The target is a bacterial YafQ family toxin from a type II toxin-antitoxin system: MKYALAQTSQFKRELKRAVRRGCDLAAIRDVVHQLADGIPLPPRHRDHALTGNFAGFRECHVTPDWLLVYLIDGKHRKNPTLSRIFKKVSSQT

The starting design is a 94-residue minibinder: GPARFRIAAGPDSVLIGLEFDARTEREFRRQARRFLRRVRAAIRRYPGREFTIYVENRRDVEELEEVLERVGREMKRRLKRRFPGIPKLTVYVA

In silico complex, binder last:
């Protein structure tokens, strides 16, 4: 593991809820390990930077239904901080 | 803190953060109505953009987790009905 990971208290709460709601923990762990190793995420995860009031954050799709938001300190390429996890709202009604 | 609306508008996309501060479903509905007005105003201001909306509640109340998801779905449904020509509307719930 190239980088040590930090997790916000918000992320810890949201991860707990996500697991209860069926989020694949193994998929999250796999993405997190790649981030910790400094390995670029495969294109399927659509990893990208956020802008504006969300500047400094990045987001990626762990699975089609689950979004991970994380922070990288750009000053010295510091360890990523896991910030948020969100569930995508279905288009079906 | 109180309910918070955050927005980041770009040339192709607009990101909106909706942070509820709700302890009951009634408070969710009241705040959702206020947020929906602001989101509709943003969609009218930035025509032709893709919108991504992140929805969360500041309060960690387990029995309201399903309410948050329902509010997110209802909001998406109402926005798509009001703005059928929106190129892409994505809603995420914490």
């Amino acid at each position: 593991m190239k980088y040590a990971l930090a997790q916000t208290s918000q992320f810890k709460r949201e991860l707990k809820r996500a697991v209860r709601r069926g989020c694949d923990l193994a998929a999250i762990r796999d993405v997190v390990h790649q981030l910790a190793d400094g390995i670029p995420l495969p294109p399927r995860h659509r990893d990208h930077a956020l802008t504006g009031n969300f500047a400094g954050f990045r987001e990626c799709h762990v699975t089609p239904d689950w979004l991970l938001v994380y922070l990288i300190d750009g000053k010295h390429r510091k360890n990523p901080t896991l910030s948020r996890i969100f569930k995508k709202v279905s288009s079906q009604t | 803190g109180p309910a918070r609306f955050r927005i980041a508008a770009g040339p192709d996309s607009v990101l909106i953060g909706l942070e509820f501060d709700a302890r009951t479903e009634r408070e969710f509905r009241r705040q959702a109505r206020r947020f929906l007005r602001r989101v509709r105003a943003a969609i009218r201001r930035y025509p032709g953009r893709e919108f991504t909306i992140y929805v969360e509640n500041r309060r960690d109340v387990e029995e309201l987790e399903e309410v948050l998801e329902r509010v997110g779905r209802e909001m998406k449904r109402r926005l798509k009905r009001r703005f059928p020509g929106i190129p892409k509307l994505t809603v995420y719930v914490a």

The site has three parts. A target helix presents E14 and the basic R13, R17, R20 and R21, which largely face acidic binder residues. A target strand running through F86, K87, K88 and V89 pairs with the binder's fourth strand. Target loop residues L50, N53 and F54, with E59 on a nearby strand, meet the binder's first three strands.

All structures and outcomes here are computed predictions, untested by experiment. Each design makes its swaps on the best binder so far, called the working design.

## Design 1: I7V/E69K

Binder I7 makes a backbone hydrogen bond to target N53, and E69, on the second helix, forms salt bridges with target R21 and K87. We'd expect this variant to bind far more weakly than the starting design, which stays in place.

The model cannot place it with confidence, so there are no contacts to read. Charge reversal beside two basic residues is the likelier cause, though I7V is not tested alone.

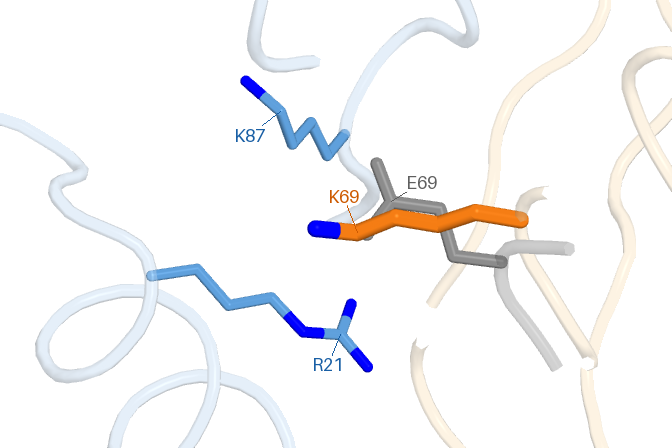
E69K beside target R21 and K87, with the old side chain gray, the new one orange and target residues blue. The close-ups each come from a single predicted structure, whose polar contacts are dashed; the discussion ignores those that don't recur across predictions.

## Design 2: L15R/K76V

L15, on the second strand, rests against target L50 and F54. K76, on the second helix, lies against target V89 and hydrogen-bonds to its backbone and to S91. The predicted call is that binding is up, and this becomes the working design.

R15 still touches target F54 and adds a salt bridge to E59. V76 sits against target S90, while binder K80, K88 and L89 pick up the target's tail at Q92 and T93, L89 through backbone pairing. Binder R6 loses its bond to target N53. Either the new charge pair or the longer strand pairing could explain the gain.

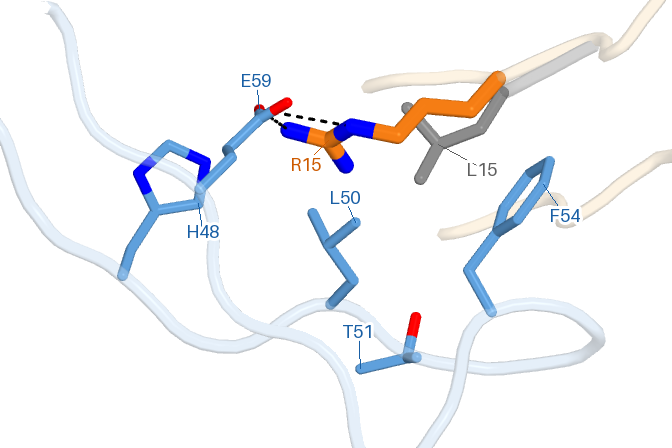
L15R with target H48, L50, T51, F54 and E59.

## Design 3: D60Q/V76A

Loop residue D60 touches target R13 and forms a salt bridge with R17; V76 contacts target S90. Relative to the working design, predicted binding is essentially unchanged, and neither swap is kept.

Q60 hydrogen-bonds to target R17, A76 only grazes the tail, and binder T90 loses target S91. A neutral polar group seems an adequate substitute at 60, and 76 appears to need little bulk.

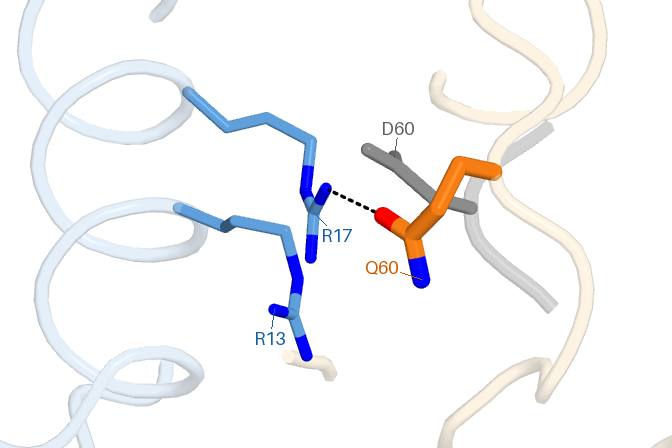
D60Q with target R13 and R17.

## Design 4: E62K/L89K

E62, on the second helix, forms a salt bridge with target R20, and L89 pairs its backbone with target Q92. The computed outcome is negative for binding, so the working design stands.

K62 puts a positive charge beside target R20. K89 holds no lasting contact, and binder T90 and V91 lose bonds to target S91 and S90. Repulsion and a frayed strand pairing are both plausible causes.

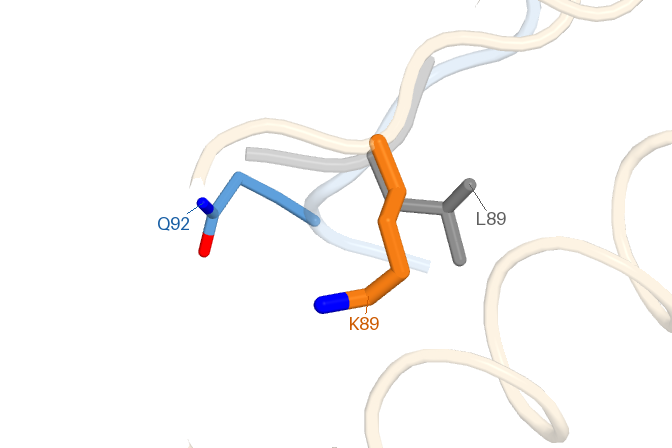
L89K with target Q92.

## Design 5: R6L/A8S

On the first strand, R6 now has no stable contact and A8 leans on target F54. We'd expect binding on par with the working design's, and the swaps are not carried forward.

L6 also stays clear of the target, and S8 keeps the F54 contact, probably because serine is nearly as small as alanine.

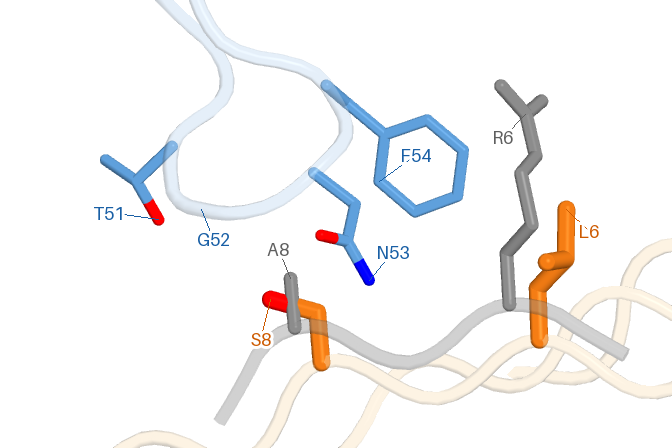
A8S and R6L with target T51, G52, N53 and F54.

## Design 6: G17L/E56D

G17, on the second strand, makes no lasting contact. E56, on the third, forms a salt bridge with target R84 but sits near the like-charged E14. Here the prediction is that binding rises, and both swaps join the working design.

D56 keeps both neighbors and adds a hydrogen bond to target Q10. Binder Y92 gains target K87, and A94 a backbone bond to target R21. The shorter acid may fit this polar cluster better. L17 has no steady partner, but replacing glycine could stabilize the strand, so the credit cannot be divided.

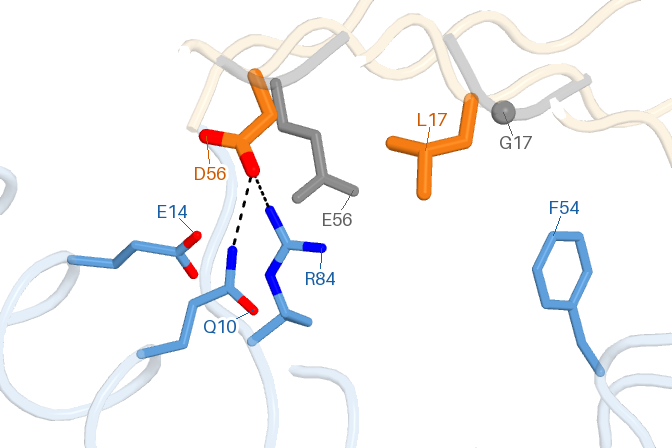
E56D and G17L with target Q10, E14, F54 and R84.

## Design 7: E63P/E66D

Both glutamates lie on the second helix without stable target contacts. Against the working design, modelled binding deteriorates, and the pair is dropped.

Neither new residue engages the target, yet binder V76, K80 and K88 lose contacts with its tail, and R73 comes near the like-charged target K87. Proline lacks a backbone hydrogen bond donor and may disturb the helix.

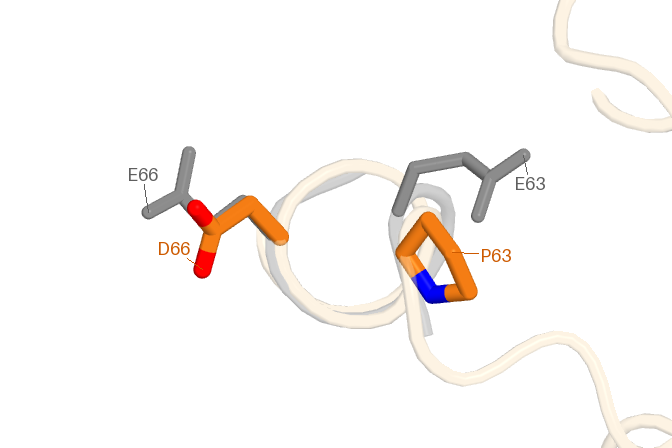
E66D and E63P, with no target residue close enough to draw.

## Design 8: V55L/E66D

V55, on the third strand, just brushes target F86, while E66 has no regular partner. The computed outcome is flat for binding, and the working design stays.

L55 gets no better hold on target F86, and D66 remains uninvolved. Since E66D is tolerated here, E63P is the likelier culprit in design 7.

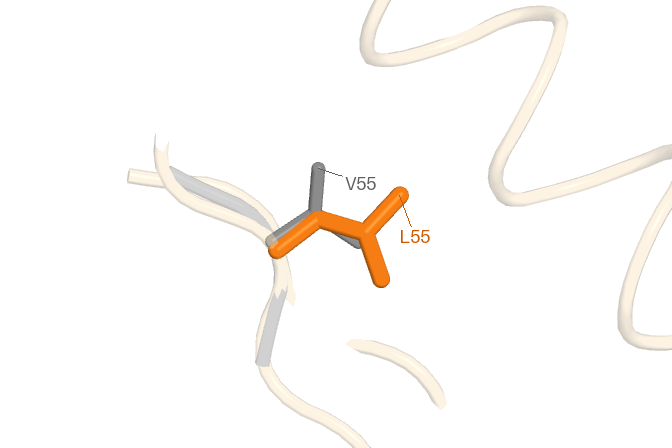
V55L, with no target residue close enough to draw.

## Design 9: E50P/E66D

Neither E50, on the third strand, nor E66 holds a target contact. We'd expect this variant to bind about as well as the working design, which it does not replace.

The new residues also stay off the target. Binder R6 and L17 pick up target F54, Y54 reaches target L67, and A94 loses target R21, to no net predicted effect. Proline seems easier to accommodate here than at 63.

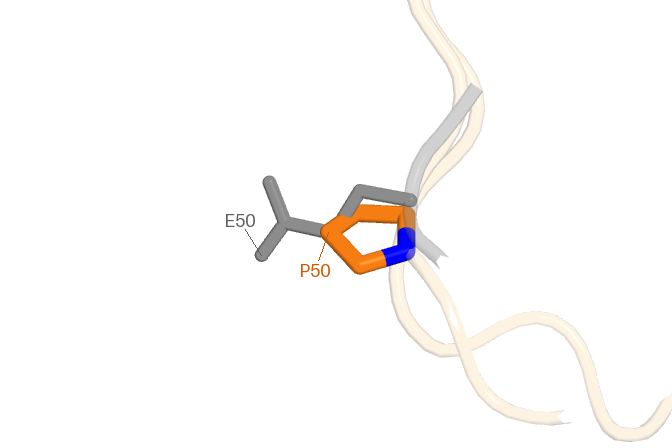
E50P, with no target residue close enough to draw.

## Design 10: R15W/R73V

R15 lies over target L50 and F54 and forms a salt bridge with E59. R73, on the second helix, rests on target V89. The predicted call is that binding is down, so both arginines stay.

W15 and V73 keep the nonpolar contacts, but tryptophan cannot pair with the charge on target E59. That missing bridge is the most visible explanation.

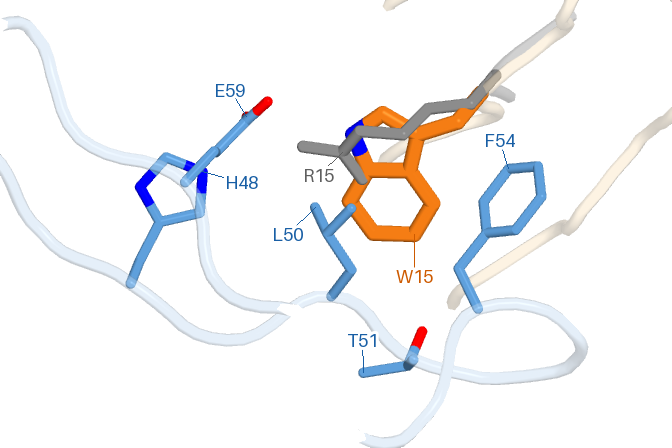
R15W with target H48, L50, T51, F54 and E59.

## Design 11: E62Q/V93W

E62 forms a salt bridge with target R20. V93, on the fourth strand, pairs its backbone with target K87 and touches V89. Predicted binding falls sharply relative to the working design, and the swaps are discarded.

Q62 merely touches target R20. W93 keeps valine's contacts, but binder E69 loses its bridge to target R21 and its packing on K87 and V89. The large ring may crowd E69 out, compounding the lost charge at 62.

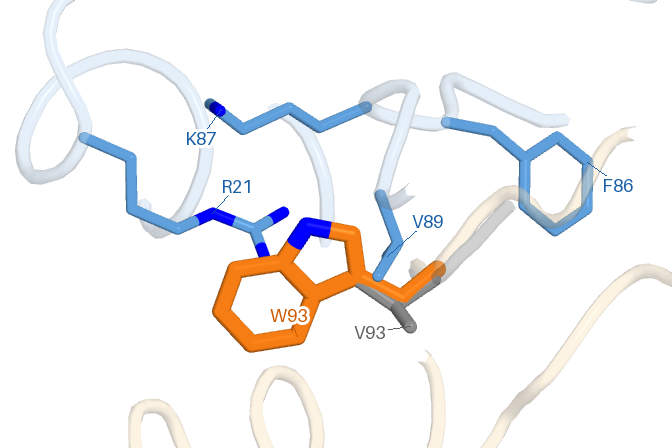
V93W with target R21, F86, K87 and V89.

## Design 12: E65D/V76H

E65, on the second helix, lies against target R17 and forms a salt bridge with R20; V76 touches target S90 and Q92. The calculation comes out unfavorable for binding, and the working design holds.

D65 adds bonds to target R17 and R21, and H76 hydrogen-bonds to target S91. However, binder K80 loses target Q92 and T93, and E69 loses target V89. The new polar bonds may come at the price of displacing the tail.

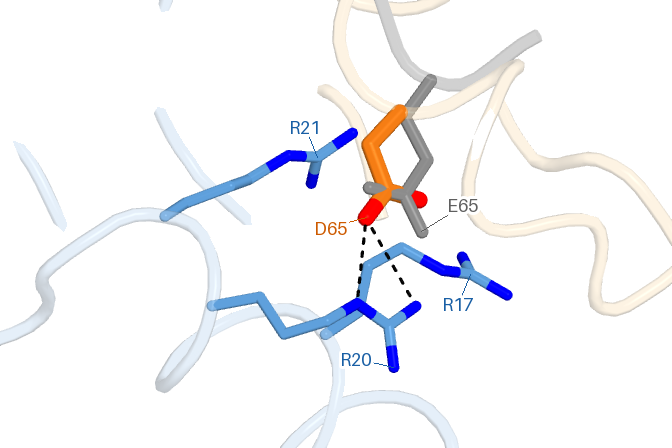
E65D with target R17, R20 and R21.

## Design 13: R15Y/Y54I

Both old residues engage target E59, R15 by a salt bridge and Y54, on the third strand, by a hydrogen bond. Y54 also touches target F86. We'd expect much weaker binding than the working design's, and neither swap is kept.

Y15 hydrogen-bonds to target E59 but leaves F54, and I54 retains only target F86. Binder D56 and E62 lose bonds to target Q10 and R20. A neutral hydroxyl is probably poor compensation for what E59 gives up.

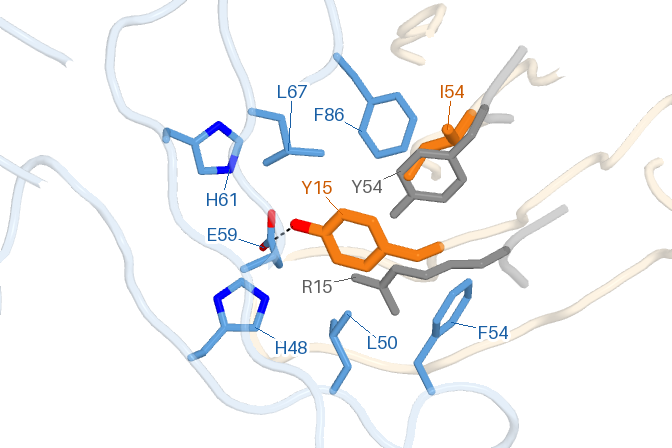
R15Y and Y54I with target L50, F54, E59, H61, L67 and F86.

## Design 14: A8Y/R15L

A8 sits against target N53 and F54, and R15 spans target L50, F54 and E59. The call from the model is a drop in binding, so the working design remains.

The restored L15 touches only target F54. Y8 keeps alanine's partners, but binder I7 loses its backbone bond to target N53. The result fits a preference for arginine at 15, though tyrosine may also nudge the target loop away.

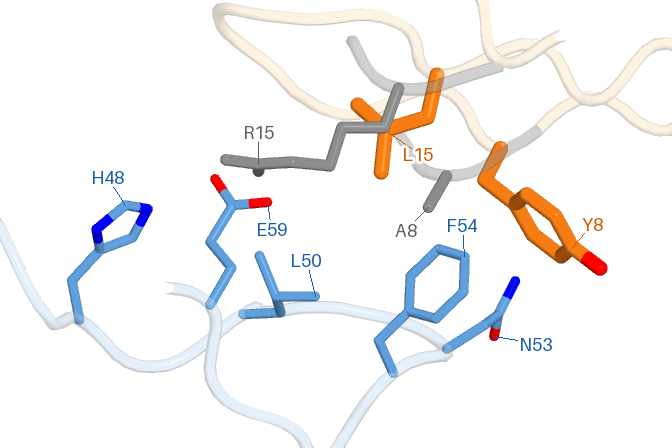
R15L and A8Y with target H48, L50, N53, F54 and E59.

## Design 15: R15F/E69D

R15 supplies the bridge to target E59. E69 bridges target R21 and K87 and touches V89. Compared with the working design, predicted binding declines, and both swaps are left behind.

F15 covers target L50 and F54 without the bridge. D69 keeps target R21 and V89 but loses K87, presumably for lack of reach. Either lost charge pair could account for the decline.

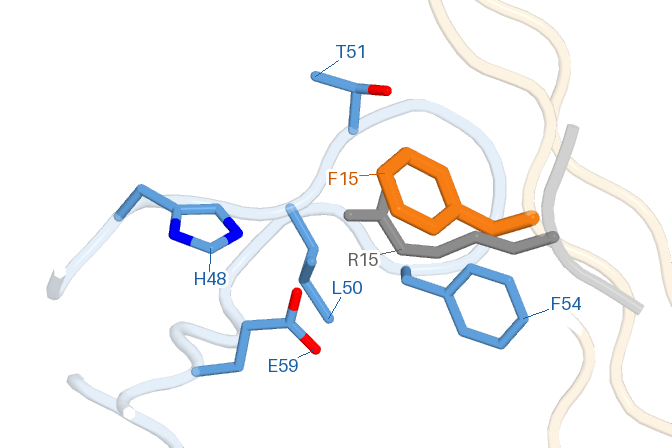
R15F with target H48, L50, T51, F54 and E59.

## Design 16: T90I/V91F

On the fourth strand, T90 touches target K88 and hydrogen-bonds to S91, while V91 pairs its backbone with target V89 and S90. The computed effect on binding is negative, leaving the working design as it is.

I90, with no hydroxyl, loses target S91, and F91 pairs only with target V89. Binder V76 and K80 also lose contacts with the tail. The larger side chains seem to peel back the end of the pairing.

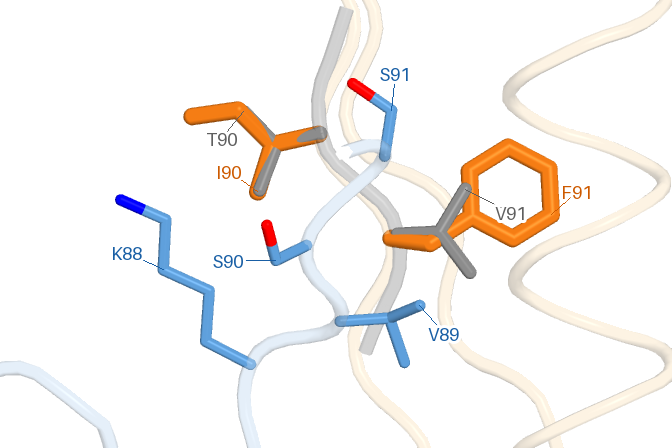
V91F and T90I with target K88, V89, S90 and S91.

## Design 17: R15Y/A94Q

R15 contacts target L50, F54 and E59. The terminal A94 nestles against target E14 and F86, with a backbone bond to R21. We'd expect binding far below the working design's, and the pair is not adopted.

Y15 keeps target L50 and F54 but makes no bond to E59. Q94 loses target R21, and binder D56 loses target Q10. The missing bridge and crowding at 94 may both contribute, though the contacts do not clearly explain so large a drop.

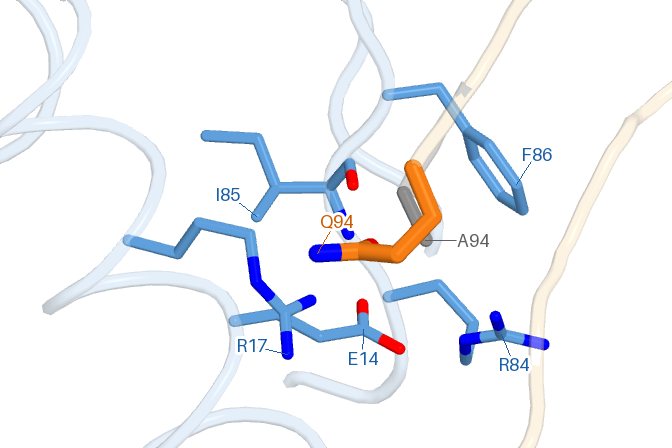
A94Q with target E14, R17, R84, I85 and F86.

## Design 18: R73Q/K80E

On the second helix, R73 rests on target V89, and K80 lies along target Q92 and T93, hydrogen-bonding to the T93 backbone. The prediction is that binding goes down, and the swaps are not kept.

Q73 and E80 only skim the target, while binder E62, E69 and V76 lose target R20, V89 and Q92, respectively. The long basic side chains probably help hold the target strand against this helix.

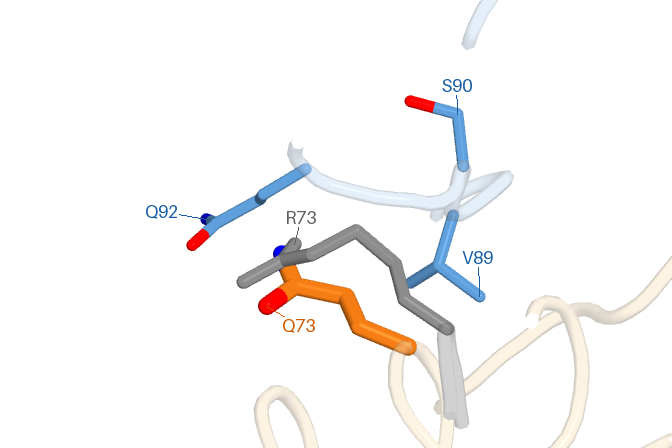
R73Q with target V89, S90 and Q92.

## What the predictions favor

The best overall is design 6, which carries L15R/G17L/E56D/K76V and is predicted to bind far better than the start, with a confidently modelled interface: GPARFRIAAGPDSVRILLEFDARTEREFRRQARRFLRRVRAAIRRYPGREFTIYVDNRRDVEELEEVLERVGREMVRRLKRRFPGIPKLTVYVA

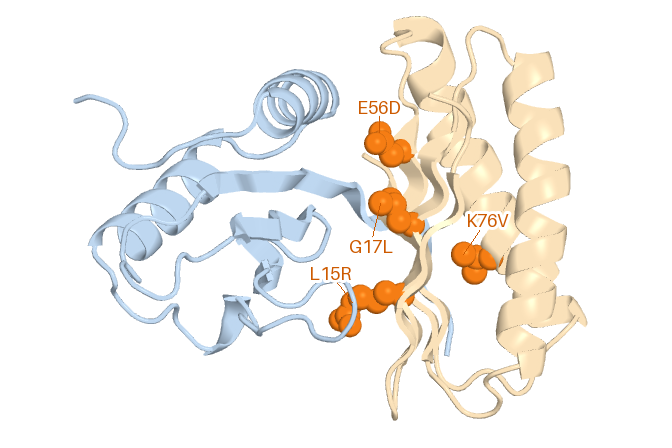
The whole final complex, with the target pale blue, the binder pale orange and side chains that differ from the start as orange spheres.

Because every design pairs two swaps, the preferences at single positions are inferences. The most consistent is arginine at binder 15, whose long chain covers target L50 and F54 while its charge meets E59. Every design that replaces it is predicted to bind worse. Beside it, the predictions favor Y54 for its hydrogen bond to target E59, and alanine or serine at binder 8.

Toward the target's basic residues, they favor acids of the right length: aspartate at binder 56 for target R84 and Q10, glutamate at 62 and 65 for target R20, and glutamate at 69 for target R21 and K87. Binder 60 also accepts glutamine.

They also favor unbroken backbone pairing between binder 89 to 93 and target K87 to Q92. That means keeping L89, the hydroxyl of T90, valines at 91 and 93, Y92 over target L67 and F86, and a small residue at 94. The second helix supports this strand with R73, K80 and valine or alanine at 76.

The things to avoid are positive charge at binder 62 or 69, aromatic rings at 15, 91 or 93, proline at 63, and new polar bonds that cost the hold on the target's tail.